Nanobody designs against a DUF4326 domain-containing protein

Target, DUF4326 domain-containing protein: MTKPARLQLSRAKGFNLQQTSKATNGLSAVNVARPSRFGNPVTKQDFVDLQEIFAEAGLKPIEGTWQEHAVRCFDAWIGGDIDEMGAPPTADEIQRDLQGKNLACWCKPGDPCHADVLLFIANHSSEAKP

Starting nanobody (both chains numbered sequentially): QVQLVQSGGGLVQAGGSLRLSCAASVRISISSALGWYRQAPGKQRELVADIIGESFTYYADSGKGRFTISRDNAKNTVYLQMNRLKPEDTAVYYCHAELYPGGGQEAWGQGTQVTVSS

Folding the sequences together gives this model.
Amino acid sequence: MTKPARLQLSRAKGFNLQQTSKATNGLSAVNVARPSRFGNPVTKQDFVDLQEIFAEAGLKPIEGTWQEHAVRCFDAWIGGDIDEMGAPPTADEIQRDLQGKNLACWCKPGDPCHADVLLFIANHSSEAKP
Amino acid sequence: QVQLVQSGGGLVQAGGSLRLSCAASVRISISSALGWYRQAPGKQRELVADIIGESFTYYADSGKGRFTISRDNAKNTVYLQMNRLKPEDTAVYYCHAELYPGGGQEAWGQGTQVTVSS
Repeated sequence: MTKPARLQLSRAKGFNLQQTSKATNGLSAVNVARPSRFGNPVTKQDFVDLQEIFAEAGLKPIEGTWQEHAVRCFDAWIGGDIDEMGAPPTADEIQRDLQGKNLACWCKPGDPCHADVLLFIANHSSEAKP
Repeated sequence: QVQLVQSGGGLVQAGGSLRLSCAASVRISISSALGWYRQAPGKQRELVADIIGESFTYYADSGKGRFTISRDNAKNTVYLQMNRLKPEDTAVYYCHAELYPGGGQEAWGQGTQVTVSS
């Protein structure tokens, strides 16, 4: 079975997500960047603002990159642990709409991305290799 | 190249518990998927449990309710707590990682024997 992958969106002239996706591994793609309902509502500015709050309170700064923070928050949000971010897509909705699809976002290939969490949830099954 | 070093395992009576550990030689990002597989003699390797991030876990039916996967990202380590062990759980257990910042690179641990006597 072909393994769904993460793809990077591009604004370069000639970029076509579905053509890029098919050329990669034959699968179709879904854009999961904002404003998609599968997008990560956590922004870089949210991280910057939170770091300032920690500094004002005399707290130790949040370790790691803003991308790591954003993925941690997304993970908690999808898991039902963050009420303030509104209702997340459910695991059933993620599986229904994203299973077997490549997932595209703006994140660079070396960076953590909420698409990694979505790929896991969408494609996990009892038939997983080996 | 990533190395996964397993610890734990051994011989235990049915009904007992074991905790398996697996430490990675490189940083494990929050986006990495980590898991445990097992292989009994004459059988295919099968997924036991898988985890991504801090919230999303999957358990195969054979261990659901008895096994718990967890991760400590600061220590680059994944754990499998196995309770109420049965002779049917006897197998070689393998740690597995799928490292996303590394482009979906996979790594496997060396394997550890778990033997559950009746």

All structures and binding outcomes here are computational estimates, and none has been measured.

Design 1. Against the starting nanobody, the first template, F56R/E98H is predicted to lose heavily on affinity. In the template, Phe56 of CDR2 rests against target Asp75, Ile78, Gly79, Val117, Phe120 and Ile121, while Glu98 of CDR3 forms a salt bridge with target Lys3. The variant has no reliable docked structure. A charge in that largely nonpolar site is a plausible cause, but the two effects cannot be separated.

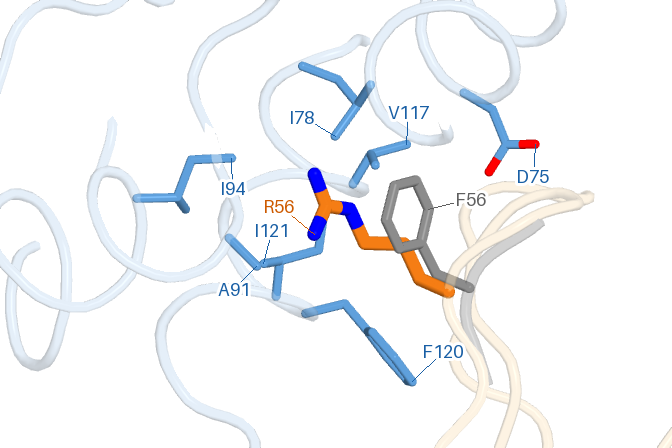
F56R on the template's pose near target Asp75, Ile78, Phe120 and Ile121, with the old side chain gray, the new one orange and target residues blue. The close-ups each come from a single predicted structure, whose polar contacts are dashed; the text counts only contacts that most of the models share.

Design 2. For F56W/E106L, predicted binding deteriorates sharply, and the binder's placement is uncertain. Tryptophan may be too bulky for the Phe56 site, and leucine cannot keep the salt bridge from CDR3 Glu106 to target Lys3. Either could contribute.

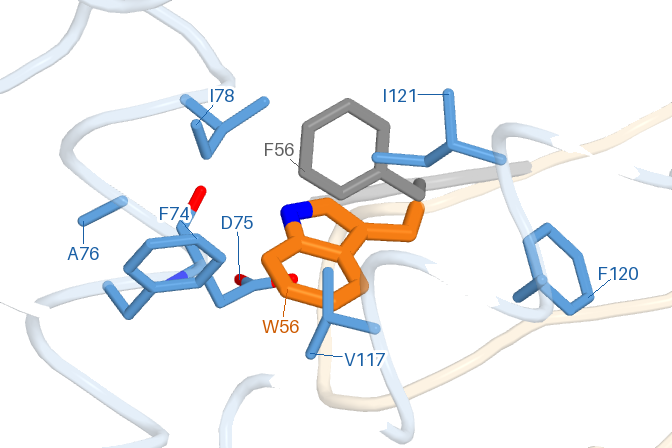
F56W on the template's pose near target Asp75, Ile78, Val117 and Phe120.

Design 3. The F56L form is expected to grip the target far less tightly, again without a dependable structure. This substitution isolates position 56. Leucine is also hydrophobic, so the site seems to need the size and flat shape of the phenyl ring as well.

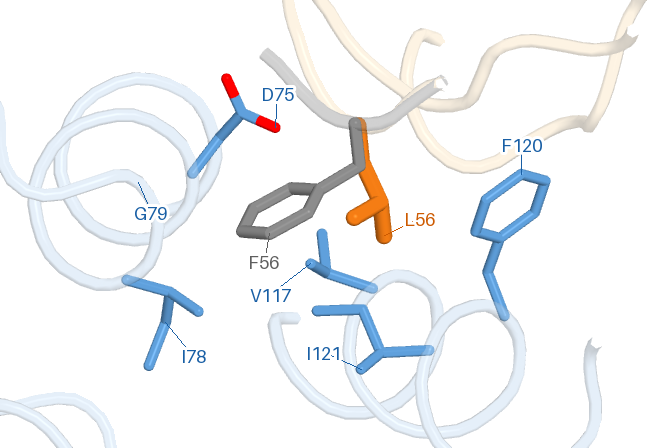
F56L on the template's pose near target Ile78, Val117, Phe120 and Ile121.

Design 4. Y58P falls far behind the template in predicted affinity. Tyr58 of CDR2 lies against target His124, and the variant cannot be placed with confidence. Proline removes the aromatic ring and a backbone NH, which may both cost the contact and distort the segment carrying Phe56.

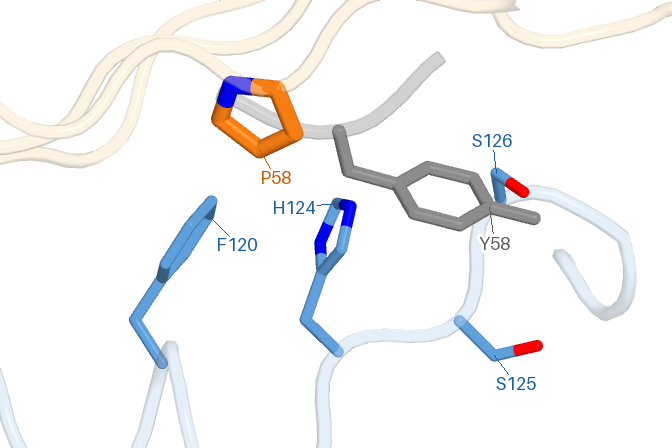
Y58P near target Phe120, His124 and Ser126.

Design 5. With I52L, modelled binding weakens. Ile52 of CDR2 contacts target Asp116 and Phe120, whereas leucine contacts Val117 and Phe120. Binder Lys64 gains a salt bridge to target Glu127, but Ser31 loses its hydrogen bond to the target Cys113 backbone, and Ser55 and Tyr100 lose packing against target Asp75 and Arg6, respectively. Moving the side-chain branch apparently shifts how the binder sits.

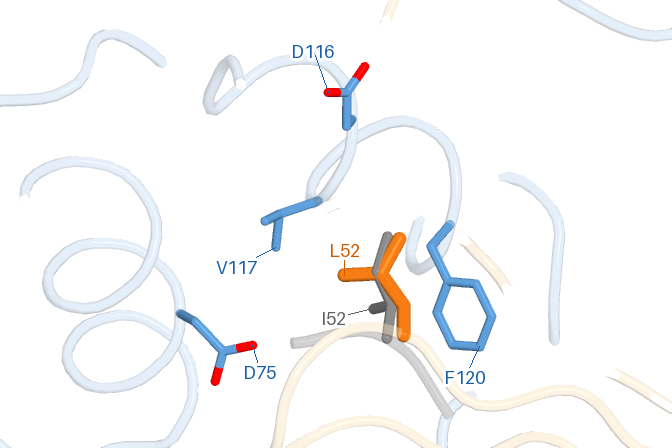
I52L near target Asp116, Val117 and Phe120.

Design 6. The E54R form is predicted to hold the target much more loosely and yields no trustworthy complex. Glu54 of CDR2 lies along target Arg72, forms a salt bridge with it, and hydrogen-bonds through its backbone to target Asp75. Reversing the charge probably turns attraction to Arg72 into repulsion.

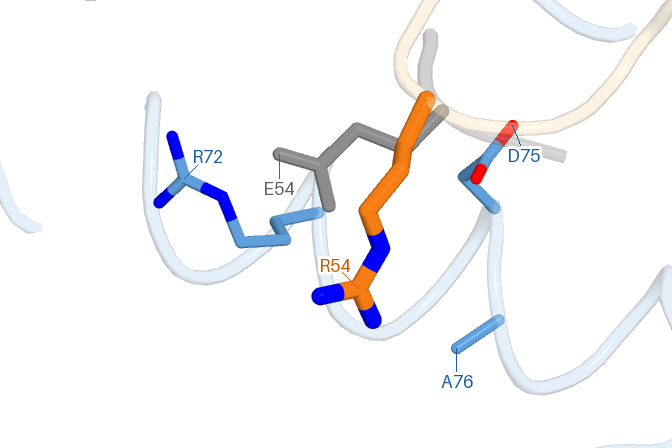
E54R on the template's pose near target Arg72, Asp75 and Ala76.

Design 7. Y100Q/P101E beats the template on predicted affinity and replaces it. In CDR3, Tyr100 contacts target Arg6 and Asp116, while Gln100 keeps only Asp116. Pro101 has no steady partner, and Glu101 just grazes target Gly110. Binder Ile52 gains contact with target Val117, and Glu106 loses its salt bridge to Lys3. These contacts do not explain the gain or assign it to either substitution.

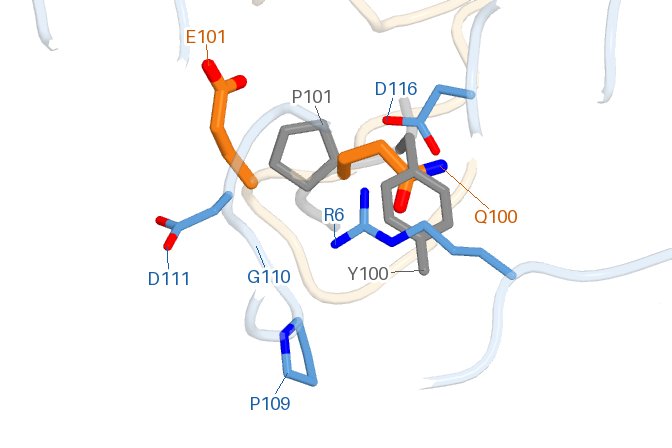
Y100Q/P101E near target Arg6, Gly110 and Asp116.

Design 8. For S55D, computed binding drops steeply. Ser55 of CDR2 sits against target Asp75 and hydrogen-bonds to both its side chain and its backbone. Asp55 makes no lasting contact, and the binder docks differently. Replacing a hydroxyl donor with a carboxylate beside another carboxylate likely drives the loop away.

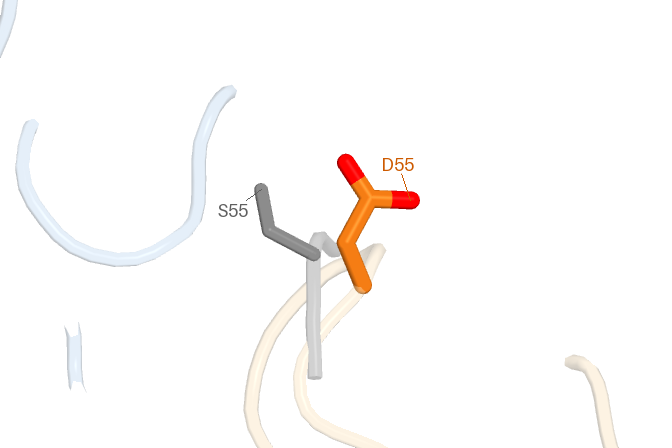
S55D with the template laid onto the new pose, where no target residue is close enough to draw.

Design 9. The I51S form is expected to grip more tightly and becomes the template. Position 51 of CDR2 only brushes target Phe120, whether isoleucine or serine. The salt bridge from binder Glu106 to target Lys3 returns. The benefit may be an indirect adjustment of the loops, since the local contacts do not account for it.

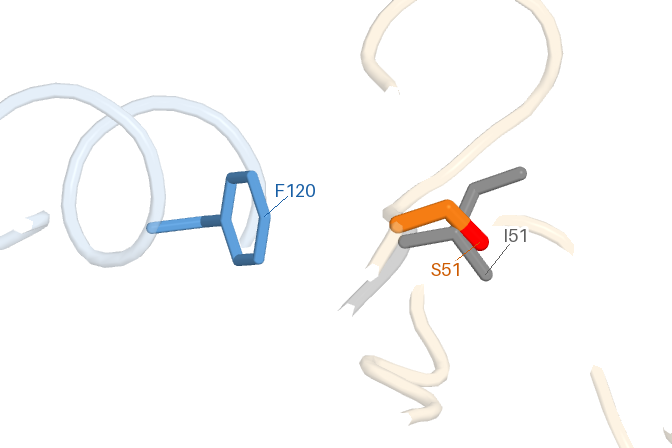
I51S near target Phe120.

Design 10. Against the template, E54L/F56V loses on predicted affinity. Leu54 keeps the backbone hydrogen bond to target Asp75 but gives up Arg72. Val56 reaches only target Phe120 and Ile121, leaving much of the phenylalanine site empty. Binder Ser55 loses its bond to the Asp75 backbone, while Tyr58 picks up target Ala128. The contacts do not show why this pair costs less than F56L did alone.

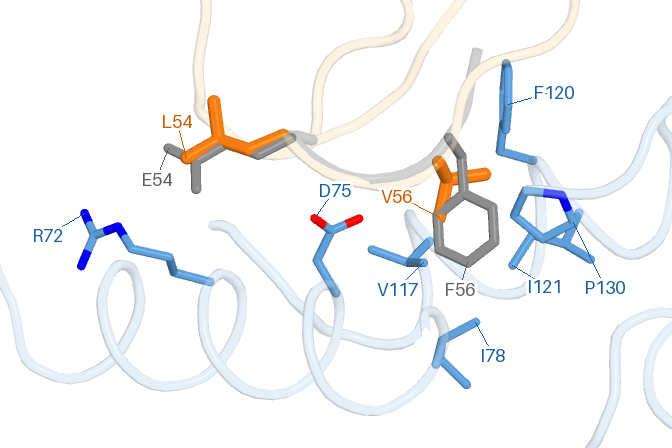
E54L/F56V near target Arg72, Asp75, Phe120 and Ile121.

Design 11. With S31R, predicted binding deteriorates badly, leaving no credible docked arrangement. Ser31 of CDR1 fits against target Pro112 and Asp116, hydrogen-bonding to Asp116 and the Cys113 backbone. Arginine could in principle pair with Asp116, but is probably too long for this snug polar site.

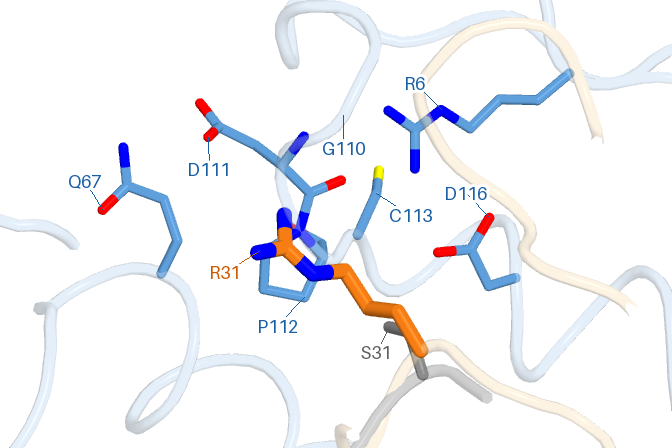
S31R on the template's pose near target Pro112, Cys113 and Asp116.

Design 12. The Q100Y form is modelled to grip more tightly and is carried forward. Gln100 contacts only target Asp116. The restored tyrosine lies against Asp116, Leu119 and Phe120, hydrogen-bonds to the Phe120 backbone, and makes a backbone-to-backbone bond with the target strand at Arg6. Binder Glu101 now contacts Arg6 and Pro109 and bonds to the Gly110 backbone. The ring appears to seat CDR3, which suggests that the gain in design 7 owed more to Glu101 than to Gln100.

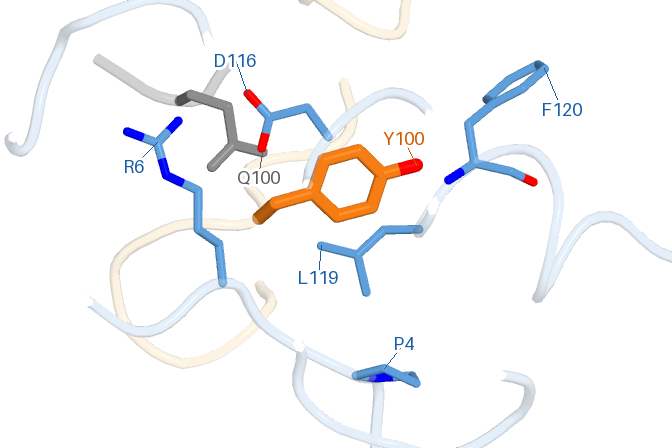
Q100Y with the template laid onto the new pose, near target Arg6, Asp116, Leu119 and Phe120.

Design 13. S31L/F56Y trails the template by a wide margin in predicted affinity, and its docking is unresolved. Leucine lacks the hydroxyl through which Ser31 can bond to target Cys113 and Asp116. Tyrosine adds a hydroxyl to a ring already enclosed by target Ile78, Gly79, Phe120 and Ile121. Either change could be responsible.

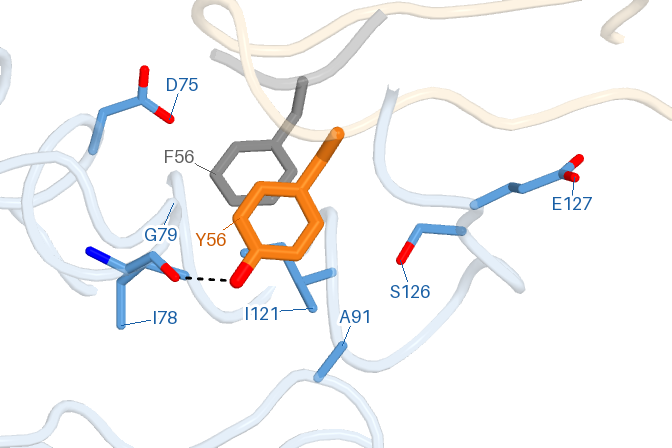
F56Y near target Asp75, Ile78, Gly79 and Ile121.

Design 14. For I52V/F56Q, computed binding falls sharply. Val52 contacts target His124 in place of Asp116, Val117 and Phe120, and Gln56 leaves the nonpolar site for target Ala91. Binder Ser55 loses packing against Asp75, Tyr58 loses Phe120, and Tyr100 loses its backbone bond to Arg6. With less nonpolar surface at both positions, CDR2 seems to slip off the target helices.

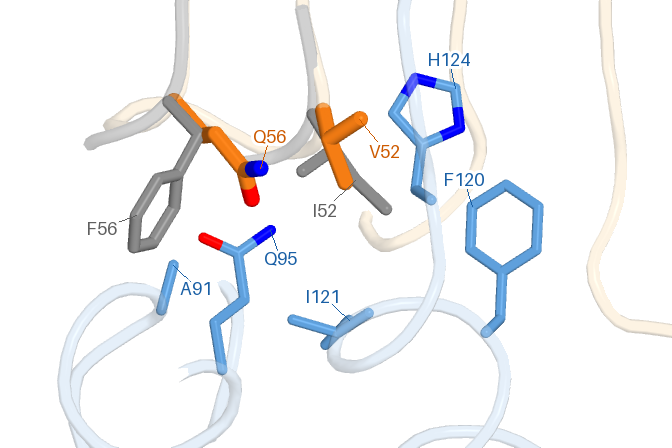
I52V/F56Q with the template laid onto the new pose, near target Ala91, Phe120, Ile121 and His124.

Design 15. The S32T/E98Q form is predicted to hold the target more firmly and becomes the template. Position 32 of CDR1 makes no steady contact before or after. Glu98 forms salt bridges with target Lys3 and Lys129, whereas Gln98 only hydrogen-bonds to Lys3. Binder Tyr100 loses its bond to the Phe120 backbone, and Glu101 loses packing against Arg6. The contacts leave the improvement unexplained, and neither substitution is tested alone.

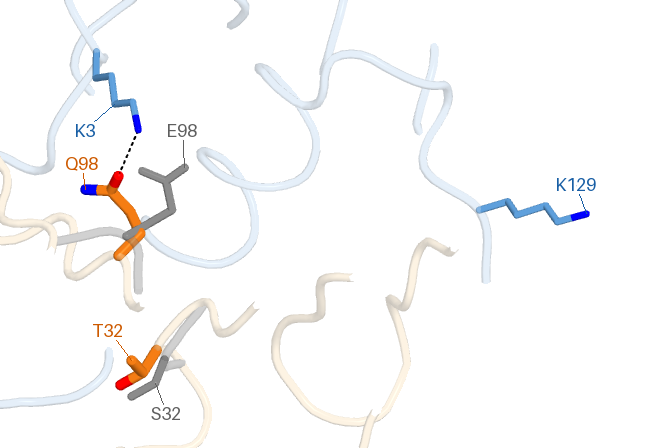
S32T/E98Q near target Lys3 and Lys129.

Design 16. Against the template, Y100I/E101P loses heavily on predicted affinity. Ile100 only skims target Gly110, abandoning the tyrosine's contacts with Arg6, Asp116, Leu119 and Phe120. Pro101 makes backbone bonds to Arg6 and Gly110 and lies against Gly110, Asp111 and Pro112, but lacks the glutamate's salt bridge to Arg6. Binder Ala33 also loses target Phe120. The new loop contacts apparently cannot replace the ring and the charge pair together.

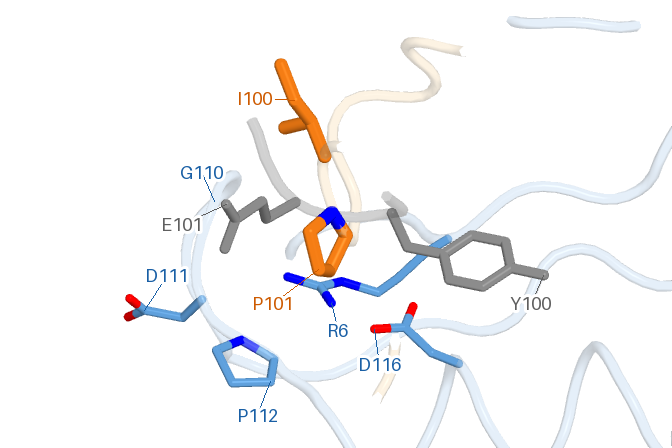
Y100I/E101P with the template laid onto the new pose, near target Arg6, Gly110, Pro112 and Asp116.

The best design is design 15, which differs from the start by S32T/I51S/E98Q/P101E. It is predicted to bind far better than the starting nanobody, with a confidently modelled interface.

Final nanobody: QVQLVQSGGGLVQAGGSLRLSCAASVRISISTALGWYRQAPGKQRELVADSIGESFTYYADSGKGRFTISRDNAKNTVYLQMNRLKPEDTAVYYCHAQLYEGGGQEAWGQGTQVTVSS

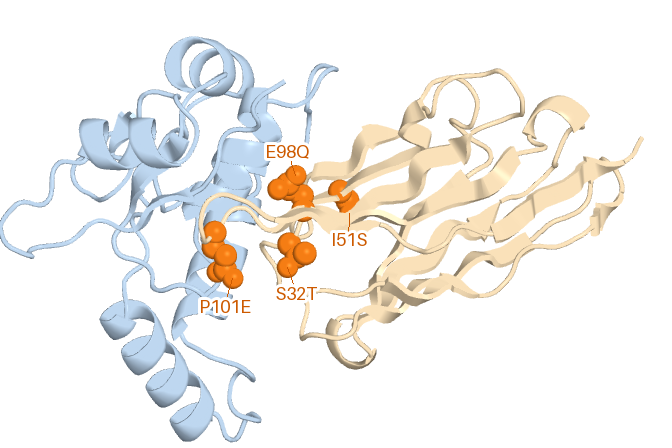
The final complex, with the target pale blue, the binder pale orange and side chains that differ from the start as orange spheres.

The predictions favor a binder that covers the target's helical surface around Phe120 with closely fitted nonpolar side chains. Phe56 fills the site bounded by target Ile78, Gly79, Val117, Phe120 and Ile121, and every design replacing it fares worse, though only leucine is tested alone. Beside it, they favor isoleucine at 52, tyrosine at 58 against target His124, and tyrosine at 100 against target Asp116, Leu119 and Phe120.

Around this core, they favor small hydroxyl side chains facing the target's aspartates, with Ser31 at Asp116 and Ser55 at Asp75. Acidic residues suit the basic edges, with Glu54 at target Arg72 and Glu101 at target Arg6. The salt bridges from binder Arg27 to target Glu68 and from Glu106 to Lys3 are retained but never tested alone. Ser51, Thr32 and Gln98 accompany gains that the contacts do not explain.

The predictions argue against bulk at 31, a positive charge at 54, a negative charge at 55, proline at 58, and even conservative changes of shape at 52 and 56.